The target, an HTH merR-type domain-containing protein from Micrococcales: MLLPEVHVDEPVTISVAAELLGITVDTIRYYEKEGIAPAPGRGPDGWRRYDTAALTWLAGTLMLRGTGMSVQEMREYAAAYRAGADDAERLALLEEHHAAVLERQAEVQRHLAALERKIAAYRQAIATTSSSAQPAARTR

The starting nanobody: EVQLQASGGGLVQAGGSLRLSCAASRSIFRYLNMGWYRQAPGKQRELVASITNRGSTNYPDSVKGRFAISRDNAENTVYLQMNSLKPEDTAVYYCNTSLFGYFDFWGQGTQVTVSS

Predicted starting complex, target first:
């Protein structure tokens, strides 16, 4: 069983939002300025307020950024949402990003395999030196 | 960053009781949904209790009726009351919160040992 999604009963301040999301207030303001996050609601005092929907959008944005989505790509995703793009259009943008992430993952796997071969070569050279006086070939 | 601190483990005889505590950051605790997990040697980590920020609880059948999770927002703390303890409850117990479906935060574990 999984923990339920976070819910705020009343909209929270920007500093509480930043703490919940593990980011700075300046980062939240940057995303709003860049059109990555929608403008938040305002309380009676005129200050920014973040309800569950706003927090969920920001958290999804942070996840996408963490998977390597560029600021420009995030702007495009947010702009499509604001323009009323249907679910299929938004899905296509996410699928494009998913494919790019898989490609980067495959590249990391290729580099890991090369690293493993290098480690194995050093281990063989050490074992050969330990068991014999004969010269051993060393690989890079 | 959410910081969680679990405590209250120890050694107890079978049939006994123990109460675990997990404290979180005071400014955000009331927004957190909290869970307790356990992991015995050689076994997978399993959820044993959860509580929402609104107070709804959930338990797997293996502990239902014996374990009770609760929260105290004034003390920024979630508790696990464990009653009728059995040797198979022996494990390291962890507290956890998950934010927005994307972020998992774990406390340090506390050892619970139930002697026969």
């Amino acid at each position: 069983m999984l923990l339920p999604e976070v819910h705020v009963d009343e909209p929270v301040t920007i500093s509480v939002a930043a703490e919940l999301l593990g980011i700075t207030v300046d980062t939240i303001r940057y995303y709003e300025k860049e059109g990555i996050a929608p403008a938040p609601g305002r309380g009676p005092d005129g200050w920014r307020r973040y309800d569950t929907a706003a927090l969920t959008w920001l958290a999804g944005t942070l996840m996408l950024r963490g998977t390597g989505m560029s600021v420009q790509e995030m702007r495009e995703y947010a702009a499509a949402y604001r323009a009323g793009a249907d679910d299929a259009e938004r899905l296509a943008l996410l699928e494009e990003h998913h494919a790019a992430v898989l490609e980067r993952q495959a590249e990391v796997q290729r580099h890991l395999a090369a690293l493993e071969r290098k480690i194995a070569a050093y281990r063989q050279a050490i074992a050969t030196t330990s068991s014999s006086a004969q010269p051993a070939a060393r690989t890079r | 960053e959410v910081q969680l601190q679990a405590s209250g483990g120890g050694l107890v005889q079978a049939g006994g009781s123990l109460r675990l505590s997990c404290a979180a950051s005071r400014s955000i605790f009331r927004y957190l949904n909290m869970g307790w997990y356990r992991q015995a040697p050689g076994k997978q980590r399993e959820l044993v209790a959860s509580i929402t920020n609104r107070g709804s609880t959930n338990y797997p059948d293996s502990v239902k009726g014996r374990f009770a999770i609760s929260r105290d927002n004034a003390e920024n703390t979630v508790y696990l009351q464990m009653n009728s303890l059995k040797p198979e409850d022996t494990a390291v117990y962890y507290c956890n919160t998950s934010l927005f479906g994307y972020f998992d935060f774990w406390g340090q574990g506390t050892q619970v040992t139930v002697s026969s």

The site combined a loop near the target's N-terminus with a largely hydrophobic helical surface. The binder's CDR3 lay against target V6, L21, L55, A59, L62 and M63, while CDR1 covered target V8, V12, V16 and L20 and hydrogen-bonded to target E19. CDR2 reached target P4, H7 and D9, the last through a salt bridge from binder R54.

All structures and binding outcomes here came from computational prediction, and none was measured. Each step changed the template, meaning the best binder up to that point. Residues are numbered sequentially along each chain, not by an antibody scheme.

Step 1 was M34L+F100Y. Binder M34 only grazed target L3, whereas F100 in CDR3 packed against target V6, L21, L55 and A59. Predicted binding was much weaker, and the variant could not be placed reliably. Tyrosine would bring a hydroxyl into a nonpolar patch with little to hydrogen-bond to, a plausible cost, though M34L may have contributed.

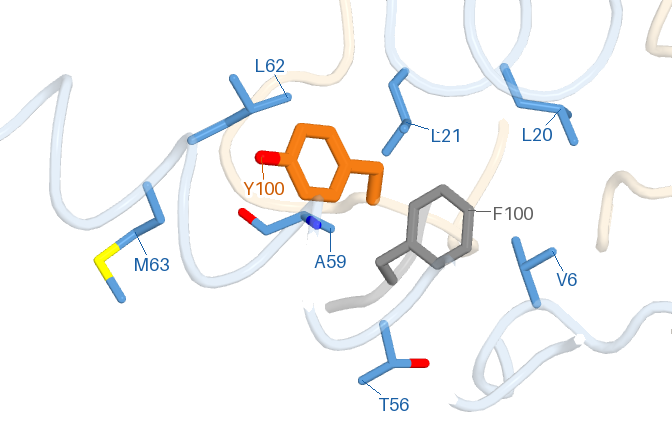
F100Y laid onto the template's pose near target V6, L21 and A59, with the old side chain gray, the new one orange and target residues blue. These views use one predicted model apiece and draw its polar contacts as dashes; the text counts only contacts that most of the models share.

Step 2 changed CDR3 with L99F+Y102R. Binder L99 rested on target V6, and Y102 on target A59, G60 and M63. Computed binding went down, with no dependable pose. A charged arginine seems a poor partner for that nonpolar helix face, and phenylalanine may have been too bulky at 99, but the two effects were not separated.

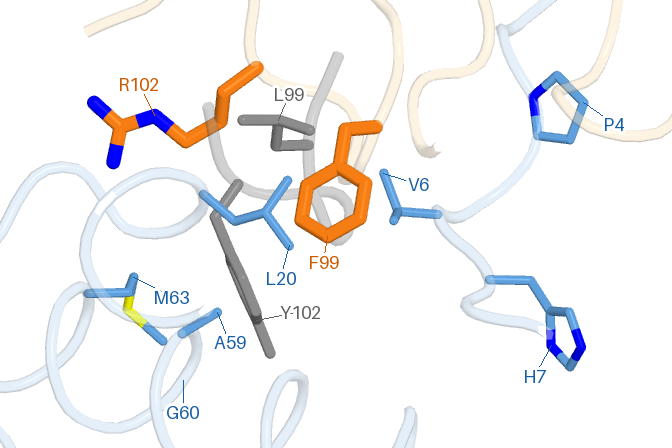
L99F+Y102R laid onto the template's pose, with target V6, L20, A59 and M63.

Step 3 combined G35A+Y59F+Y102P. Binder G35 was at the edge of contact with target L3, binder Y59 had no lasting contact, and Y102 lay on target A59, G60 and M63. The variant was predicted to bind worse, and its position was uncertain. Proline removes the aromatic surface and constrains the backbone, which may have hurt CDR3, although the other changes could share the blame.

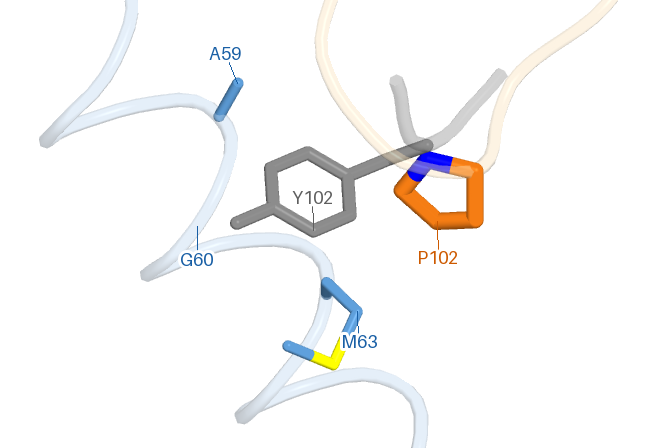
Y102P laid onto the template's pose beside target A59, G60 and M63.

Step 4 was I28V+Y102F+F103L. In the binder, I28 touched target E19 and L20, Y102 touched target A59, G60 and M63, and F103 touched target A59 and L62. Predicted binding was stronger, and this became the template. V28 kept the old contacts, F102 covered target A59, L62 and M63, and L103 lay on target L21. Binder E1 now met target G22, S25 hydrogen-bonded to target E19, and V2 formed a backbone-to-backbone hydrogen bond with that same glutamate. Binder Y31 lost target V16, N33 lost its bond to the target E5 backbone, and the R54 salt bridge disappeared. The binder apparently settled into a different fit, though this step alone could not say which change was responsible.

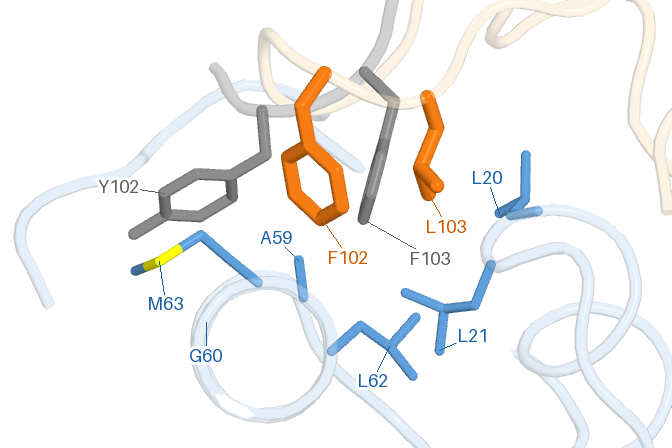
Y102F+F103L with target L21, A59, L62 and M63.

Step 5, F102W, enlarged the ring that lay on target A59, L62 and M63. Computed binding was about the same, and the template kept F102. Tryptophan held target L62 and M63 but not A59, suggesting room for a larger ring without any reward for it.

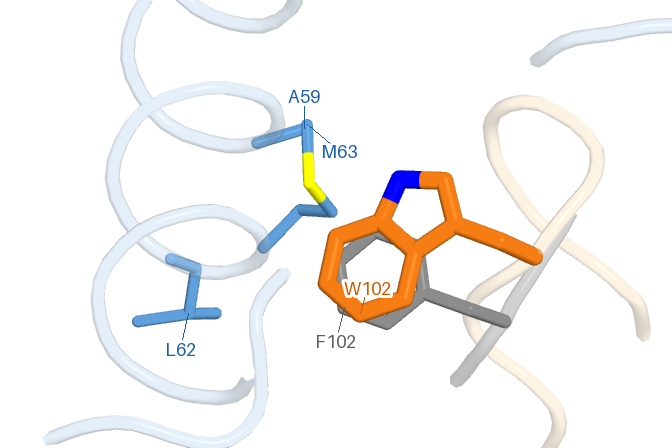
F102W beside target A59, L62 and M63.

Step 6 was L32Q+F100Y. Binder L32 brushed target L20, and F100 sat among target V6, L21, L55 and A59. Computed binding went down sharply, leaving no trustworthy pose. Both variants with Y100 had now fared badly, which cast suspicion on the hydroxyl, but the polar glutamine might also have unsettled CDR1.

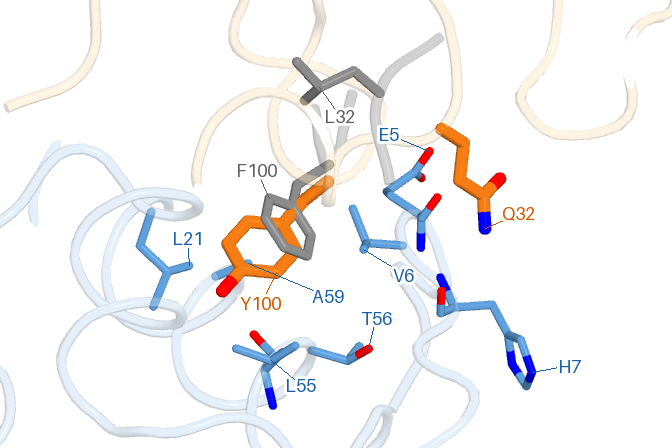
L32Q+F100Y laid onto the template's pose, with target V6, L21, L55 and A59.

Step 7 paired Y31N+G101D. Binder Y31 in CDR1 packed against target V8, V12 and L20, while G101 had no consistent contact. This variant was predicted to bind worse. The binder shifted: N31 only skimmed target W57, and D101 formed a hydrogen bond to target Y77 and a salt bridge to target R90. Binder E1 lost target G22, and V2 and V28 lost target E19. The new polar contacts apparently did not make up for the lost hydrophobic packing and backbone bond.

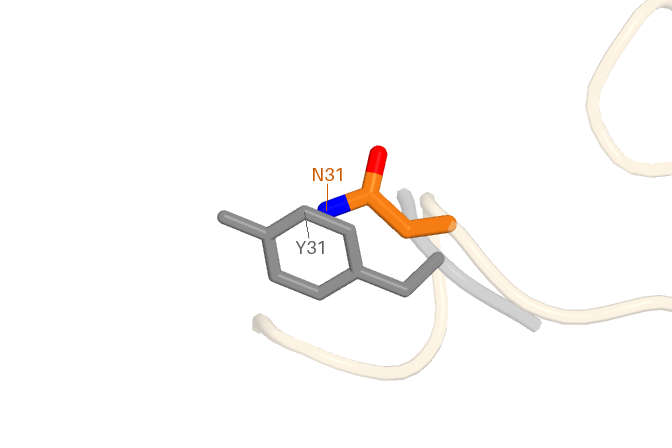
Y31N, with the old binder laid onto the new pose and no target residue near enough to draw.

Step 8 was S98T+L99I, at the start of CDR3. Binder S98 made no regular contact, and L99 lay on target V6 and L20. Computed binding went up, and both changes entered the template. T98 still stayed off the target and I99 kept the same partners, while binder F100 gained target T56 and L103 gained target L62. Both new side chains branch at the beta carbon, so either might have helped to shape the loop.

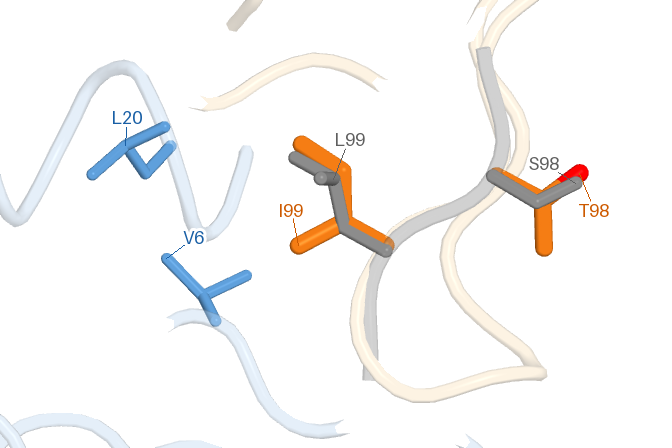
S98T+L99I with target V6 and L20.

Step 9 tested F100V alone, replacing the ring that touched target E5, V6, L21, L55, T56 and A59. Predicted binding was far weaker, and no convincing pose emerged. Valine is hydrophobic but probably too short to span the gap between the target's loop and helices.

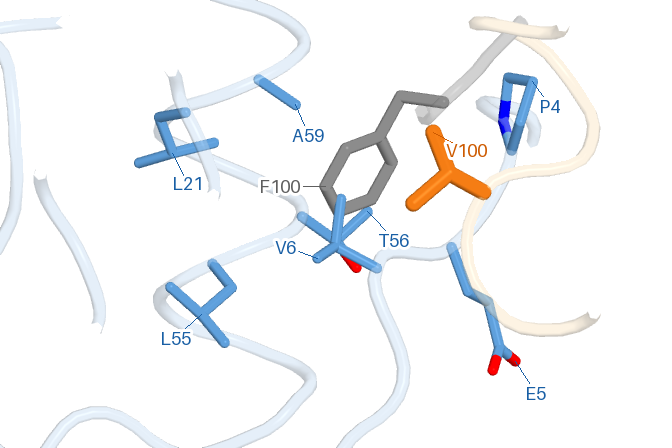
F100V among target V6, L21, L55, T56 and A59.

Step 10, Y31G, removed the side chain that covered target V8, V12 and L20. The variant was predicted to bind much worse and had no well-defined placement. Glycine would leave that hydrophobic patch bare and could also loosen CDR1.

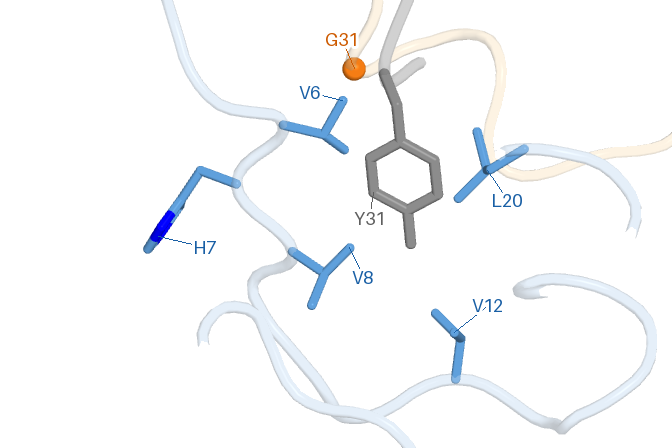
Y31G laid onto the template's pose near target V8, V12 and L20.

Step 11, Y31L, put an aliphatic side chain in place of the same ring on target V8, V12 and L20. Predicted binding was essentially unchanged, so Y31 stayed. Leucine packed against target V6, V8 and L20. Set beside the glycine and asparagine variants, this suggested that the position needed hydrophobic bulk more than a ring or hydroxyl.

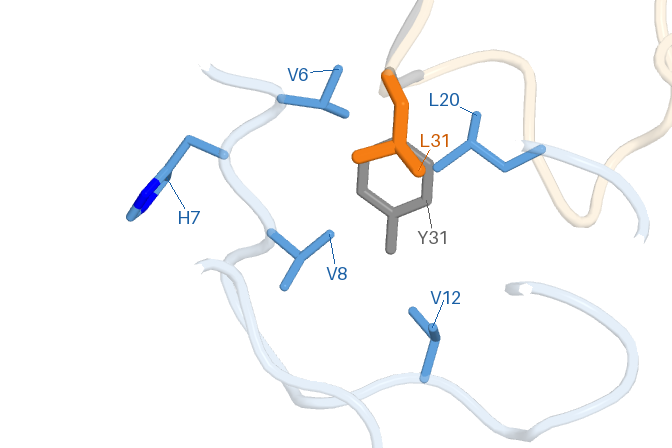
Y31L with target V6, V8, V12 and L20.

Step 12 was G101R, at a CDR3 glycine that only just reached target P4. Computed binding went down steeply, and the complex could not be modelled with confidence. A long, charged side chain may not have fitted beside the hydrophobic site, or the loop may have needed a backbone shape that glycine adopts most easily.

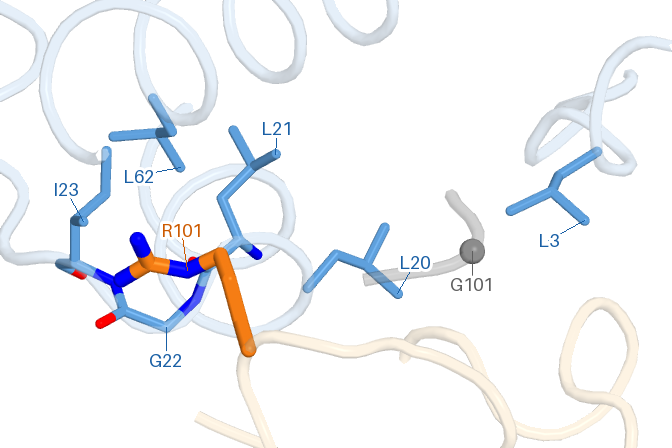
G101R laid onto the template's pose near target L3, L21 and L62.

Step 13, I99L, restored leucine where isoleucine lay on target V6 and L20. Predicted binding was stronger, and the variant became the template. L99 had the same partners, and binder Y31 gained target V6, while F100 lost target E5 and T56 and L103 lost target L62. These contacts did not clearly explain the gain. The design now differed from that of step 4 only by S98T, so threonine emerged as the helpful part of step 8, perhaps by supporting the loop.

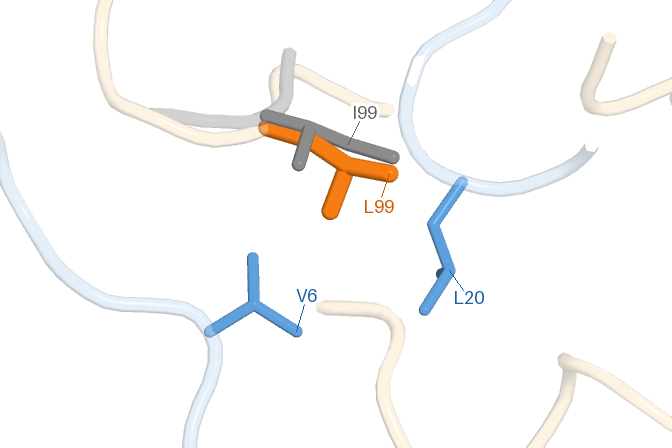
I99L against target V6 and L20.

Step 14 made the conservative change R30K in CDR1, where the arginine had marginal contact with target D9. Computed binding held about level, and R30 was retained. Lysine found no stable partner, consistent with a peripheral position.

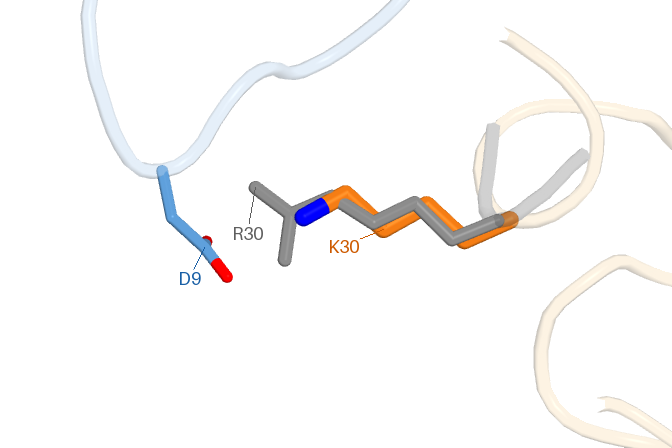
R30K near target D9.

Step 15 was R54Y+G101L+L103I. Binder R54 and G101 had only faint contact with target H7 and P4, respectively, while L103 rested on target L21. The variant was predicted to bind far worse, without a reliable pose. Losing G101 was a reasonable suspect given step 12, but the other two changes could not be cleared.

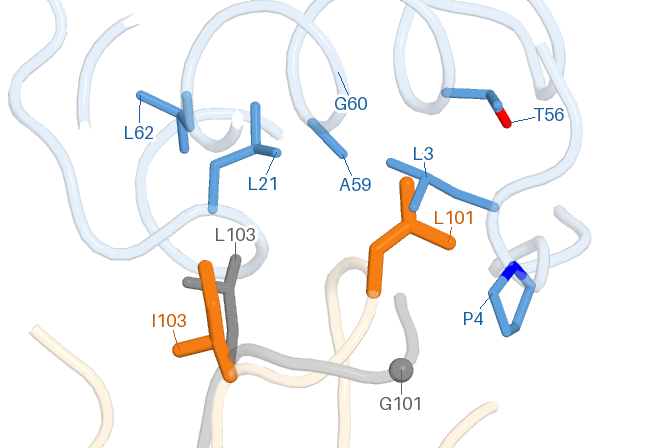
G101L+L103I laid onto the template's pose, with target L3, P4, L21 and L62.

Step 16, F100G+G101Y, moved the aromatic ring one place along CDR3. Binder F100 had covered target V6, L21, L55 and A59, and G101 had grazed target P4. Predicted binding was much weaker, and the binder's placement was unresolved. A ring at 101 apparently could not stand in for one at 100, and each position had already proved sensitive on its own.

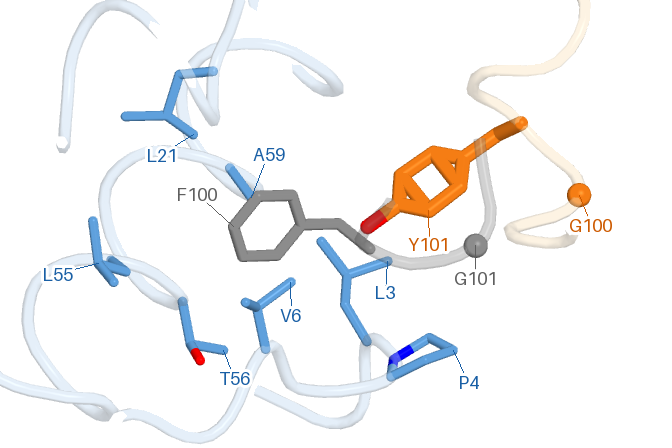
F100G+G101Y laid onto the template's pose near target P4, V6, L21 and A59.

Step 17 was V28I+F100L+F102Y. Binder V28 touched target E19 and L20, F100 touched target V6, L21, L55 and A59, and F102 touched target L3, A59, L62 and M63. Computed binding went down a long way, with no credible pose. Leucine may have failed to replace the flat ring at 100, but the two reversions to starting residues could also have mattered.

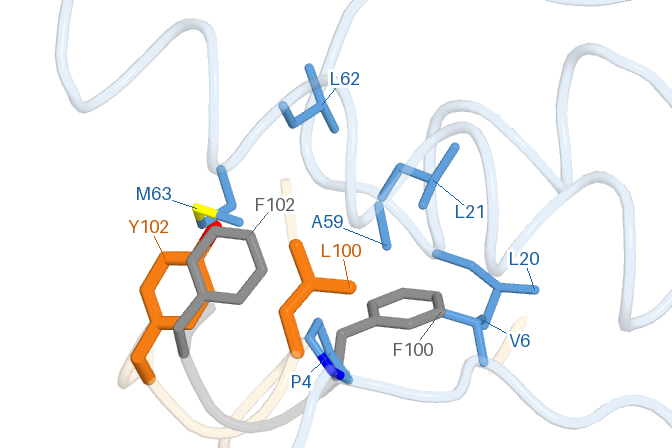
F100L+F102Y laid onto the template's pose, with target V6, L21, A59, L62 and M63.

Step 18, L103F, returned the starting residue to a position where leucine lay on target L21. The variant was predicted to bind much worse. The pose shifted, with F103 back on target A59 and L62, binder Y31 on target V16, and N33 bonded to the backbone of target P4 and E5. Binder V2 lost its backbone bond to target E19, Y31 lost target V6, and F105 lost target G22. The ring seemed to pull the binder toward its starting arrangement, implying that F103L had been an important part of step 4.

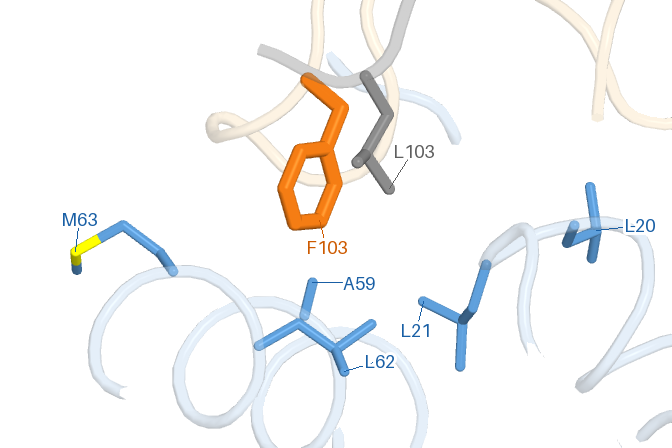
L103F with target L21, A59, L62 and M63.

The best design came from step 13 and carried I28V+S98T+Y102F+F103L. It was predicted to bind far better than the starting nanobody, although its modelled interface was only moderately confident.

Its sequence: EVQLQASGGGLVQAGGSLRLSCAASRSVFRYLNMGWYRQAPGKQRELVASITNRGSTNYPDSVKGRFAISRDNAENTVYLQMNSLKPEDTAVYYCNTTLFGFLDFWGQGTQVTVSS

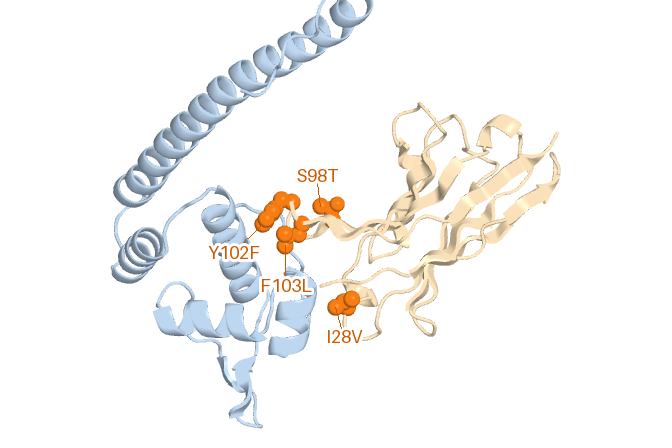
The final complex, with the target pale blue, the binder pale orange and the side chains that differ from the start shown as orange spheres.

The predictions favored a binder that covered the target's hydrophobic surface with closely fitted nonpolar side chains. At the center was binder F100, on target V6, L21, L55 and A59, and every variant that replaced it was predicted to bind far worse. Around it, the predictions preferred leucine at 99 on target V6 and L20, leucine at 103 on target L21, and a nonpolar ring, phenylalanine or tryptophan, at 102 on target L62 and M63. Binder position 31 needed hydrophobic bulk over target V6, V8 and L20, supplied about equally by tyrosine or leucine. T98 and G101 were favored despite little direct contact, probably for their effect on the shape of CDR3.

At the rim, the favored pose held target E19 through hydrogen bonds from binder S25, S27 and the V2 backbone, with V28 packed alongside, and it did without a salt bridge to target D9. The predictions argued against shrinking 100, stripping the side chain from 31, replacing G101 or putting phenylalanine at 103. Polar or charged groups at 31, 100 or 102 also looked unfavorable, though these were tested only alongside other changes.